The starting design was an antibody Fv that sat across a helix of its target, an HTH hxlR-type domain-containing protein, with the heavy chain making most of the contacts. All structures and binding effects described here were predicted by computation, and none was measured.

Target sequence: MTADQSFLADCRARLAFDLLANTWNAVVIWALRHGPERPGALRERIGGISPKVLTETLRRLEFNGLVDRRAHPGSPPRVDYALTDLGHSLLPAIEAFGTWAFEHGDEVMAAQERASGD

Starting design: VH: EVQLVQSGAEVKKPGESLKISCKGSGYTFTDYFIGWVRQMPGKGLEWMGDIEPLESYITYSEKFKVQVTISADKSISTAYLQWSSLKASDTAMYYCARLPVWSRGEPVNAFDYWGQGTLVTVSS VL: DIVMTQTPLSLSVTPGQPASISCRSSQSVVRSDGDTYLHWYLQKPGQSPQLLIYKVSNRASGVPDRFSGSGSGTDFTLKISRVEAEDVGVYYCSQDSDSSTTFGQGTKVEIK

Modelled complex:
């Protein structure tokens, strides 16, 4: 099979794009790049994310094998999240998307304004 | 089996304080949000707010955020709803309910189990 | 604030007949993830509410298949294909946006 045909038709390629297209998946993965984090620390660092949306995102990433939820016994009990090896492998792709958005985001917004205003 | 057991009915006077409780059992308490819902006599349901009990992050309804305090003690699997100064208009049934954000590979955000309710009567 | 409006507010049904309850939101309840967090609850007389339908059309565990939900955007419907005595009570729709929940005013269903 050719790489082009496999890429366009492949359910695995669509899965990858769906994972990155979710607004918070990539942000949370990126926030975990330097090691485990508690949900509270993540919420403060990321900003603008509600507790429910952060919890939903972390559980989705766990379901997809991208993070591990780690429970630590104690009183009170503690939970943190860490990237799996699979989660780490996604960081270069996320960085590439972020770099493009940082370099070209204003161009996209300007195009949108022209389309809305004219 | 999942259970949410609320504290008993209260009869209070205006100006008094009150703290009611909701104890969860049969599941890992810190894995689920707990919401509080008011039902005034003869009226419908009103969401008051919810709490993530692991980190104690609270979201309040705009209507209720200066009227009540939501809290949790995860060491005893209990959520609380508290007034510093009750008003007659606080007379209502108060439910706690469990909120799974995620279940079985999908987001949910619906109250799946409810407490039996705590009737609060505030009269002069 | 998203306002949820139910119609009718009261419904009397002959046993075995269908029933339909409408829920309309003041604005779209479709989240950016493409999912619609529109739910239905039943509060039987003297009882706590119980979840019937979540995310428009998914039956909660143990809910009979005579209950079905449908709709999109701002307009949603709960249908009971054949009303039974145990179905009496008040039905509430709700929406769950990113940081708030609002309920409809309720629809009382009675057997005549």
């Amino acid at each position: 099979m050719t790489a082009d045909q496999s890429f366009l038709a492949d359910c695995r390629a669509r899965l990858a794009f769906d994972l990155l297209a979710n607004t918070w998946n990539a942000v949370v993965i990126w926030a975990l790049r330097h090691g485990p984090e508690r949900p509270g620390a993540l919420r403060e660092r990321i900003g603008g994310i509600s507790p429910k949306v952060l919890t939903e995102t972390l559980r989705r990433l766990e379901f997809n094998g991208l993070v591990d939820r780690r429970a630590h016994p104690g009183s009170p009990p503690r939970v943190d999240y860490a990237l799996t090896d699979l989660g780490h492998s996604l960081l270069p792709a996320i960085e590439a998307f972020g770099t493009w958005a940082f370099e070209h985001g204003d161009e996209v917004m300007a195009a949108q304004e022209r389309a809305s205003g004219d | 089996e999942v259970q949410l057991v609320q504290s008993g009915a209260e009869v209070k006077k205006p100006g008094e304080s009150l703290k009611i409780s909701c104890k969860g059992s049969g599941y890992t308490f810190t894995d689920y949000f707990i919401g509080w819902v008011r039902q005034m006599p003869g009226k419908g349901l009103e969401w008051m707010g919810d709490i993530e009990p692991l980190e104690s992050y609270i979201t309040y309804s705009e209507k209720f955020k200066v009227q009540v305090t939501i809290s949790a003690d995860k060491s005893i699997s209990t959520a609380y709803l508290q007034w510093s100064s009750l008003k007659a208009s606080d007379t209502a049934m108060y439910y706690c309910a469990r909120l799974p954000v995620w279940s079985r590979g999908e987001p949910v955000n619906a109250f799946d189990y409810w407490g039996q309710g705590t009737l609060v009567t505030v009269s002069s | 604030d998203i306002v949820m409006t139910q119609t009718p507010l009261s419904l009397s049904v002959t046993p075995g007949q269908p029933a339909s309850i409408s829920c309309r939101s003041s604005q779209s309840v479709v989240r950016s993830d493409g999912d619609t967090y529109l739910h239905w609850y039943l509060q039987k007389p003297g009882q706590s509410p119980q979840l019937l339908i979540y995310k428009v059309s998914n039956r909660a565990s143990g809910v009979p298949d005579r209950f079905s939900g449908s709709g999109s955007g701002t307009d949603f419907t709960l249908k009971i294909s054949r009303v039974e005595a145990e179905d009496v009570g008040v039905y509430y729709c709700s929406q769950d946006s990113d940081s708030s929940t609002t309920f409809g005013q309720g629809t009382k269903v009675e057997i005549k």

Numbering is sequential along each chain; binder residues carry H: for heavy or L: for light, and unprefixed residues belong to the target. The helix running from Pro51 to Phe63 formed the centre of the site. At one end, H:Phe33 lay against Pro51, Lys52 and Thr55, while H:Asp50 and L:Asp96 made salt bridges to Lys52. CDR-H3 followed the helix onward, with H:Val101 and H:Pro107 at Glu56 and H:Trp102 against Arg59, Arg60 and Phe63. Around the edge, H:Glu55 paired with Arg38, and H:Asp31 with Arg69 on a neighbouring strand.

In step 1, our model estimated that H:T28D + H:P53M + H:G105S + L:V30L diminished binding. Of the original residues, H:Gly105 grazed Phe63 and the others had no lasting contact with the target. The variant could not be placed reliably, so the contacts did not explain the loss. The starting design remained the current lead.

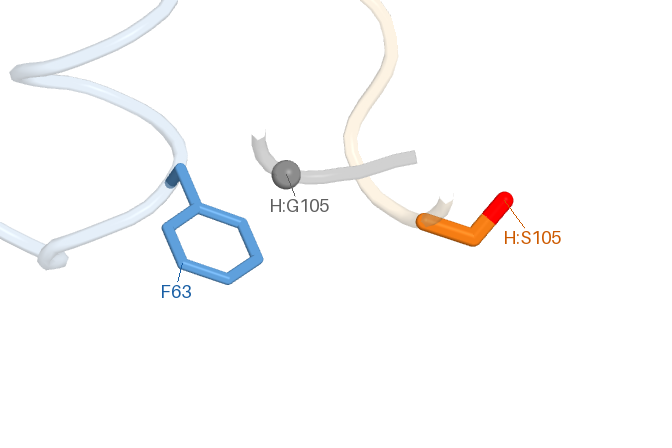
H:G105S near Phe63, with the variant overlaid on the earlier pose; close-ups show the old side chain in gray, the new one in orange and target residues in blue. These views use one predicted model apiece and draw its polar contacts as dashes; the text follows the consensus of the predictions, so the two can differ.

In step 2, H:F33Q + H:V101D + H:W102K + H:P107L, applied to the current lead, yielded a far looser predicted binder. All four original side chains had rested on the central helix, and no dependable complex emerged without them. Losing both aromatic rings probably hurt, as might placing an aspartate by Glu56 and a lysine by Arg59 and Arg60. The set was discarded.

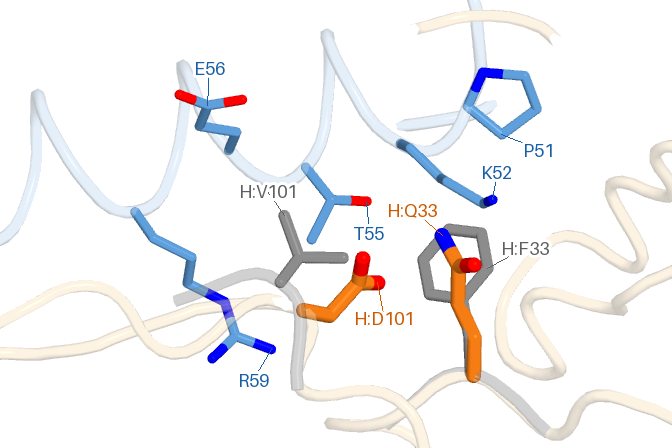
H:F33Q and H:V101D overlaid on the earlier pose, with Pro51, Lys52, Thr55, Glu56 and Arg59.

If the binder underwent H:D31E + H:Y57S, as in step 3, its complex was expected to form more readily. In CDR-H1, H:Asp31 had made a backbone hydrogen bond to Arg59 and a salt bridge to Arg69; glutamate, one methylene longer, formed salt bridges with both. In CDR-H2, H:Tyr57 had covered Gly40, Arg43 and Pro51 and hydrogen-bonded to the Gly40 backbone, whereas serine kept only Pro51. Elsewhere, L:Asp33 gained a salt bridge to Arg60. Better charge pairing may have outweighed the lost ring, though neither mutation was tested alone. This variant became the current lead.

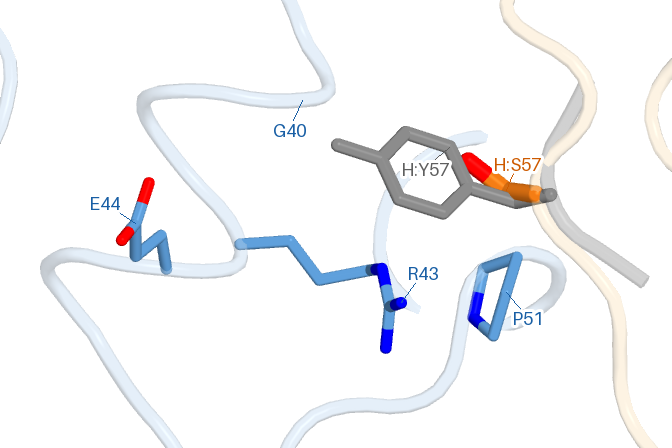
H:Y57S with Gly40, Arg43, Glu44 and Pro51.

Carrying H:W102L + L:S99L in step 4, the binder was predicted to attach far less firmly. Leucine at H:102 still met Arg59 and Arg60 but no longer reached Phe63, while L:99 only brushed Ser50 before and after. More distant contacts also went, including the hydrogen bond from H:Glu55 to the Gly40 backbone. The likeliest reading was that leucine could not span the stretch of helix covered by the broad indole ring. Neither mutation was kept.

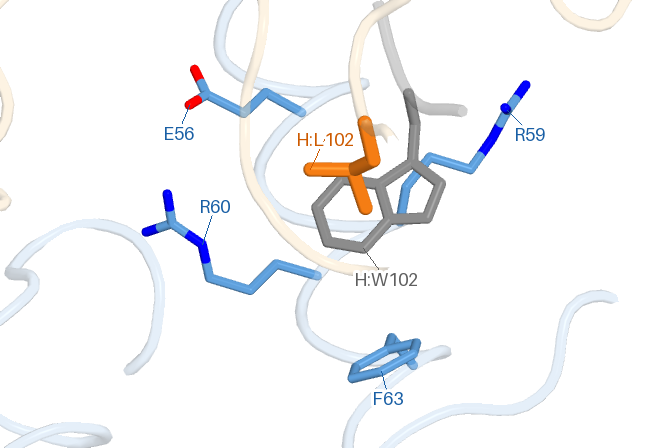
H:W102L with Glu56, Arg59, Arg60 and Phe63.

As far as modelled binding went, H:G105S + H:N109Y + H:F111L + L:D33N in step 5 was beneficial. In CDR-H3, H:Asn109 had scarcely reached Lys52 and Glu56; tyrosine lay against both and hydrogen-bonded to the Lys52 backbone and to Glu56. H:Ser105 settled onto Phe63, and H:111 stayed out of the interface. L:Asn33 removed a negative charge from beside Glu56 at the price of the Arg60 salt bridge, and the bridge from L:Asp96 to Lys52 was also lost. The tyrosine offered an attractive explanation, but the gain belonged to the set, and all four entered the current lead.

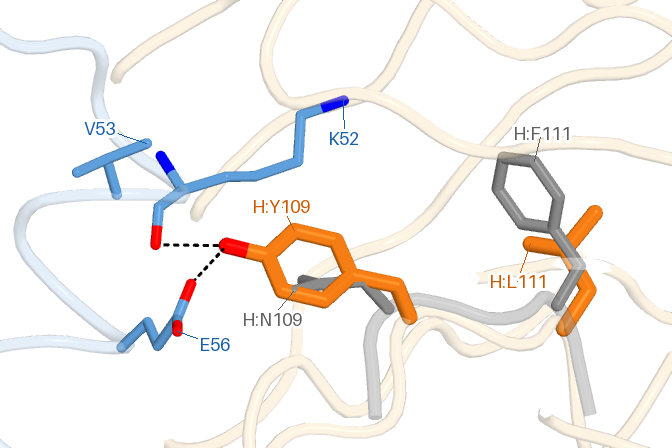
H:N109Y and H:F111L with Lys52, Val53 and Glu56.

What happened to predicted binding with H:P107I + L:D98G, in step 6, was that it went down. Isoleucine touched Glu56 as the proline had. In CDR-L3, L:Asp98 had hydrogen-bonded to Ser50 and nestled against Ser50 and Val53, whereas glycine offered only a backbone hydrogen bond to Ser50. Lost packing or greater loop flexibility could have been responsible. The salt bridge from L:Asp96 to Lys52 returned without rescuing the variant, and the current lead stood.

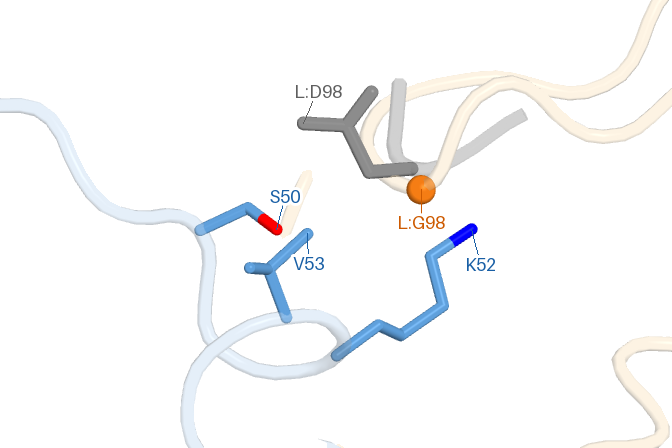
L:D98G with Ser50, Lys52 and Val53.

For step 7, our model estimated that H:T59V + H:R104E + H:P107A + L:D96K sharply diminished binding. H:Pro107 had leaned on Glu56, while the other three made only glancing contacts. The variant had no trustworthy placement and was dropped. One plausible cause was the charge reversal at L:96, which would have put a lysine near the target's Lys52.

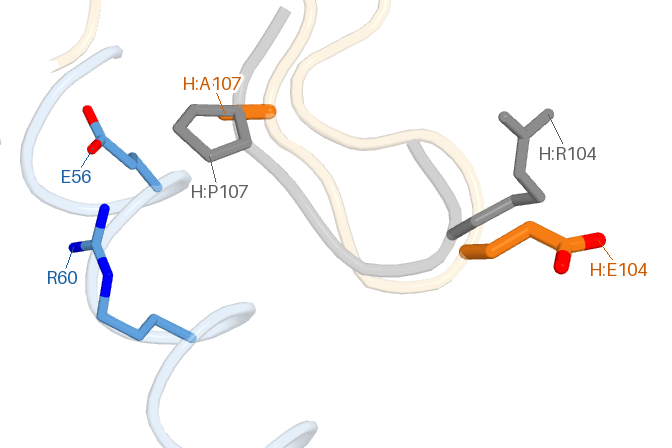
H:R104E and H:P107A overlaid on the earlier pose, with Glu56 and Arg60.

In step 8, H:P53F + H:V101P + H:P107G + H:Y109N yielded a much looser binder in the calculations. H:Pro53 had made no steady contact, but the other three had together enclosed Glu56, with H:Val101 and H:Tyr109 also on Lys52. No convincing binding mode was found. Besides the loss of the tyrosine, adding one proline to CDR-H3 and removing another may have reshaped the loop. The current lead was unchanged.

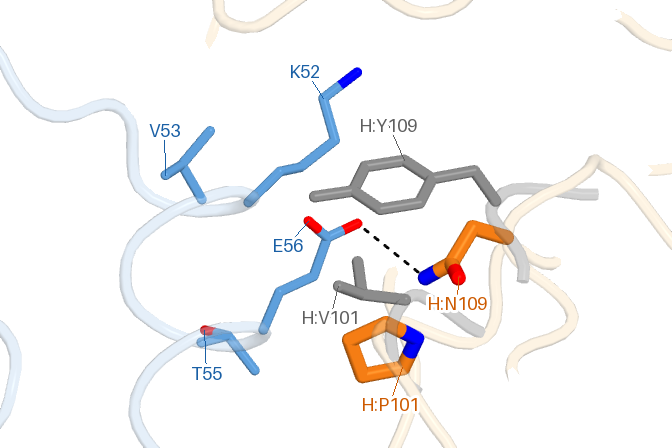
H:V101P and H:Y109N with Lys52, Val53, Thr55 and Glu56.

If the binder underwent H:E31D + H:F33Y + H:V101P + L:D96Y, as in step 9, the complex was expected to form far less readily. The set shortened the acid serving Arg69 and altered three residues around Lys52. Tyrosine adds only a hydroxyl to phenylalanine, yet even that can crowd a snug site. With the new arrangement unresolved, no single mutation could be blamed, and none was retained.

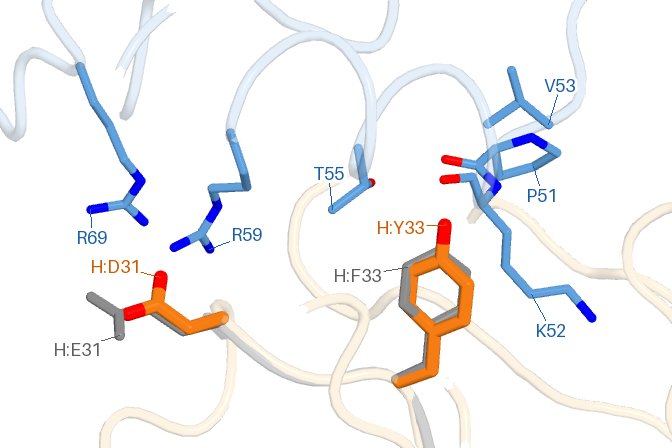
H:F33Y and H:E31D overlaid on the earlier pose, with Pro51, Lys52, Val53, Thr55, Arg59 and Arg69.

Carrying H:E31D + H:Y109S in step 10, the binder was modelled as attaching less firmly. Aspartate kept the backbone hydrogen bond to Arg59 but lost the glutamate's packing and salt bridge with Arg69. Serine merely skimmed Glu56, where tyrosine had held both it and Lys52. Hydrogen bonds gained from H:Ser57 to Arg43 and from L:Tyr37 to Glu56 did not compensate. As in steps 3 and 5, reach seemed to matter, and the current lead kept both longer side chains.

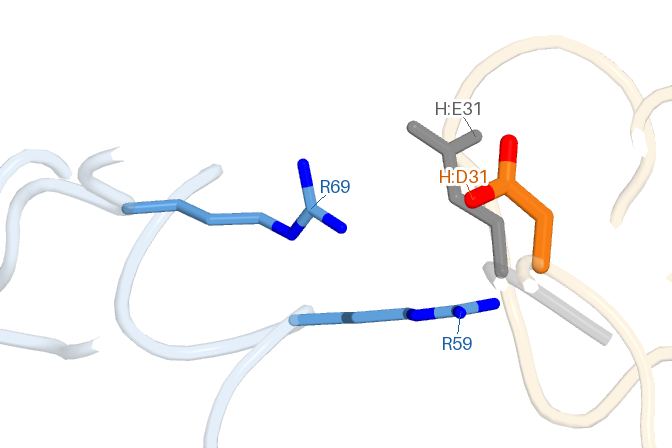
H:E31D with Arg59 and Arg69.

As far as computed binding went, H:F33D + H:E55L + H:S57M + L:D96Q in step 11 was strongly detrimental. It removed the ring lying on Pro51, Lys52 and Thr55 and the acid paired with Arg38, and it changed lesser contacts at Pro51 and Lys52. The model could not settle on an orientation. Putting charge where there had been nonpolar packing, and hydrocarbon where there had been a salt bridge, probably suited neither patch. The variant was set aside.

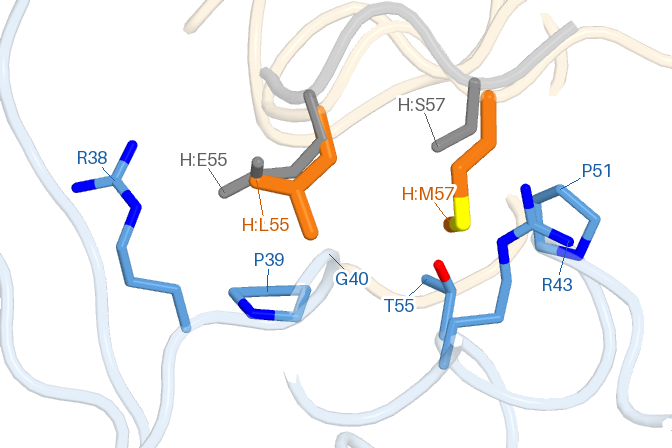
H:E55L and H:S57M overlaid on the earlier pose, with Arg38, Pro39, Gly40, Arg43, Pro51 and Thr55.

With H:F33L + H:D50G + H:R104E + H:S105Y in step 12, predicted binding went down steeply. H:Phe33 and H:Asp50 had given Lys52 a surface for its aliphatic stem and a partner for its charge, while H:Ser105 had fitted against Phe63, where tyrosine might have been too bulky. The new contacts could not be read with any certainty, and the current lead stayed. Every set that replaced H:Phe33 had fared much worse, although each carried other mutations too.

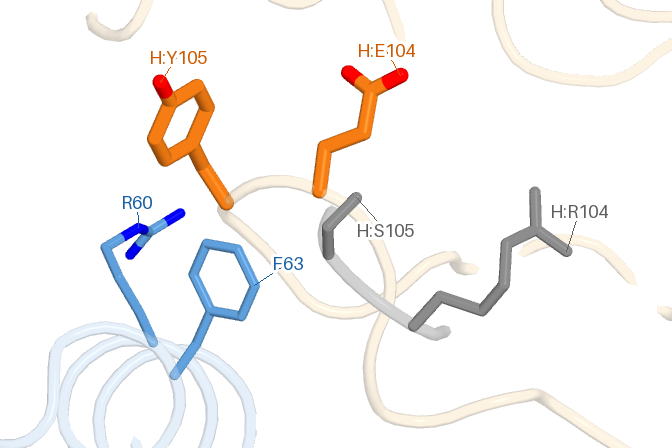
H:R104E and H:S105Y overlaid on the earlier pose, with Arg60 and Phe63.

In step 13, our model estimated that H:T28D + H:P100I boosted binding. Neither original residue had engaged the target steadily. H:Asp28 now formed a salt bridge with Arg69, nearby H:Thr30 hydrogen-bonded to that arginine and touched Pro77, and framework H:Lys74 hydrogen-bonded to the Pro77 backbone. H:Ile100 made no lasting contact but may have influenced the shape of CDR-H3. Both mutations joined the current lead. H:T28D, like H:G105S, had been discarded in step 1, a reminder that a losing set does not condemn each of its members.

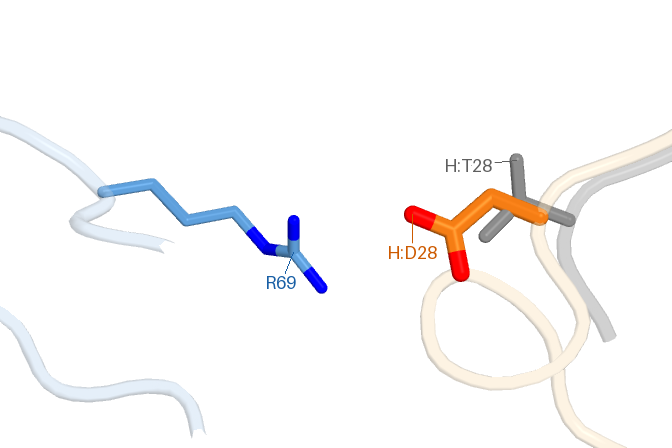
H:T28D with Arg69.

In step 14, H:S57K + L:S99G, applied to this binder, yielded a far looser predicted complex. Locally little changed: lysine met Pro51 as serine had, and L:99 still only grazed Lys52. The Fv shifted as a whole, however, and H:Asp28 and H:Thr30 lost their hold on Arg69 and Pro77. Repulsion between the new lysine and nearby Arg43 was one possible cause. Neither mutation was carried forward.

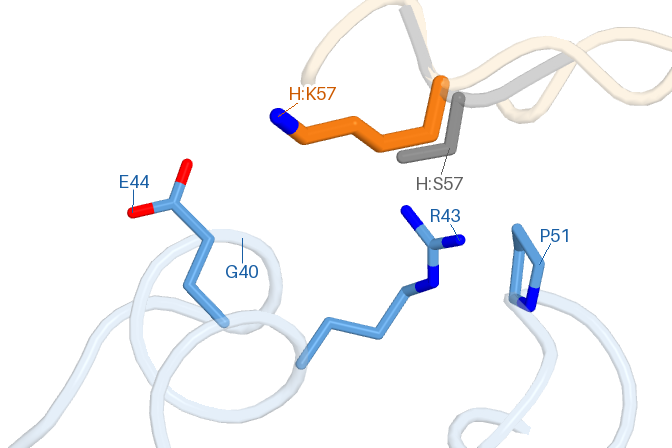
H:S57K with Gly40, Arg43, Glu44 and Pro51.

If the binder underwent H:R104K + H:S105G + H:Y109N + L:N33H, as in step 15, its complex was expected to form less readily. Both H:104 and H:105 drew back from Phe63, and H:Asn109 kept a hydrogen bond to Glu56 without the tyrosine's packing or its bond to the Lys52 backbone. L:His33 found a new partner in Asn22 and L:Asp96 regained its salt bridge, but L:Asp35 came close to the like-charged Glu56, and the H:Asp28 and H:Thr30 contacts disappeared. The light-chain gains apparently could not offset these losses, and the current lead was retained.

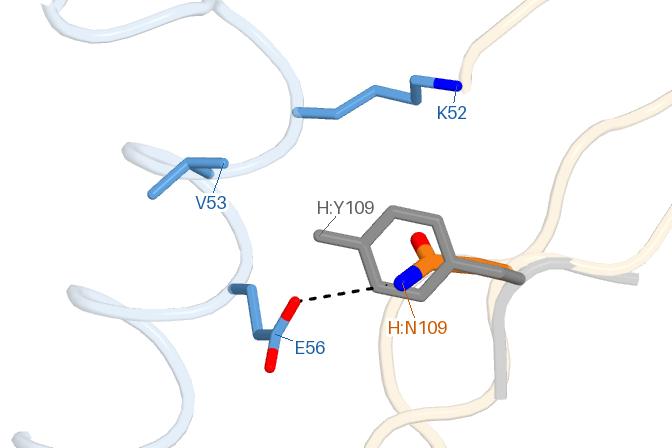
H:Y109N with Lys52, Val53 and Glu56.

The best design overall was the one from step 13, carrying H:T28D + H:D31E + H:Y57S + H:P100I + H:G105S + H:N109Y + H:F111L + L:D33N. It was predicted to bind far better than the start, with a confidently modelled interface.

Final design: VH: EVQLVQSGAEVKKPGESLKISCKGSGYDFTEYFIGWVRQMPGKGLEWMGDIEPLESSITYSEKFKVQVTISADKSISTAYLQWSSLKASDTAMYYCARLIVWSRSEPVYALDYWGQGTLVTVSS VL: DIVMTQTPLSLSVTPGQPASISCRSSQSVVRSNGDTYLHWYLQKPGQSPQLLIYKVSNRASGVPDRFSGSGSGTDFTLKISRVEAEDVGVYYCSQDSDSSTTFGQGTKVEIK

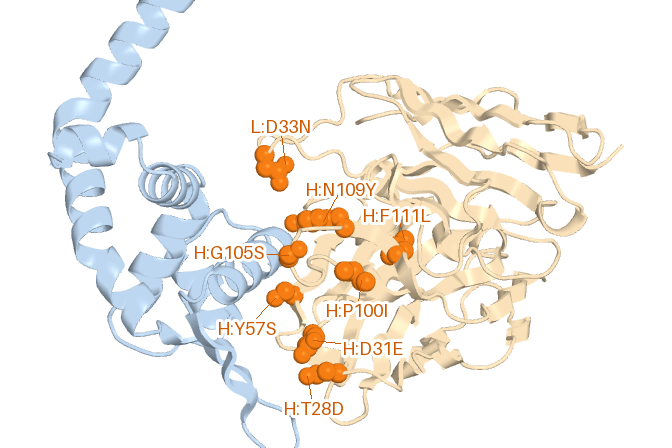
The whole final complex, with the target in pale blue, the binder in pale orange and side chains that differ from the start as orange spheres.

Taken together, the predictions favoured a binder that covered the central helix with aromatic and nonpolar side chains: phenylalanine at H:33 on Pro51, Lys52 and Thr55, tryptophan at H:102 reaching to Phe63, and tyrosine at H:109 both packing and hydrogen-bonding at Lys52 and Glu56. H:Val101, H:Pro107 and a small serine at H:105 filled in around them. For the target's basic residues they favoured acids, with H:Asp28 and the longer H:Glu31 at Arg69, H:Glu55 at Arg38 and H:Asp50 at Lys52, while L:Asp98 held the start of the helix at Ser50 and Val53.

They disfavoured shrinking the three aromatics or making them more polar, putting proline at H:101, stripping the side chain from L:98, and placing lysine at H:57, H:102 or L:96, close to the target's own positive charges. Glu56 was the exception to the preference for acids, and seemed well served by neutral packing and hydrogen bonds. Since every mutation came in company, these preferences were inferred from sets, and what they favoured as a whole was a closely packed aromatic centre with well-placed carboxylates around it.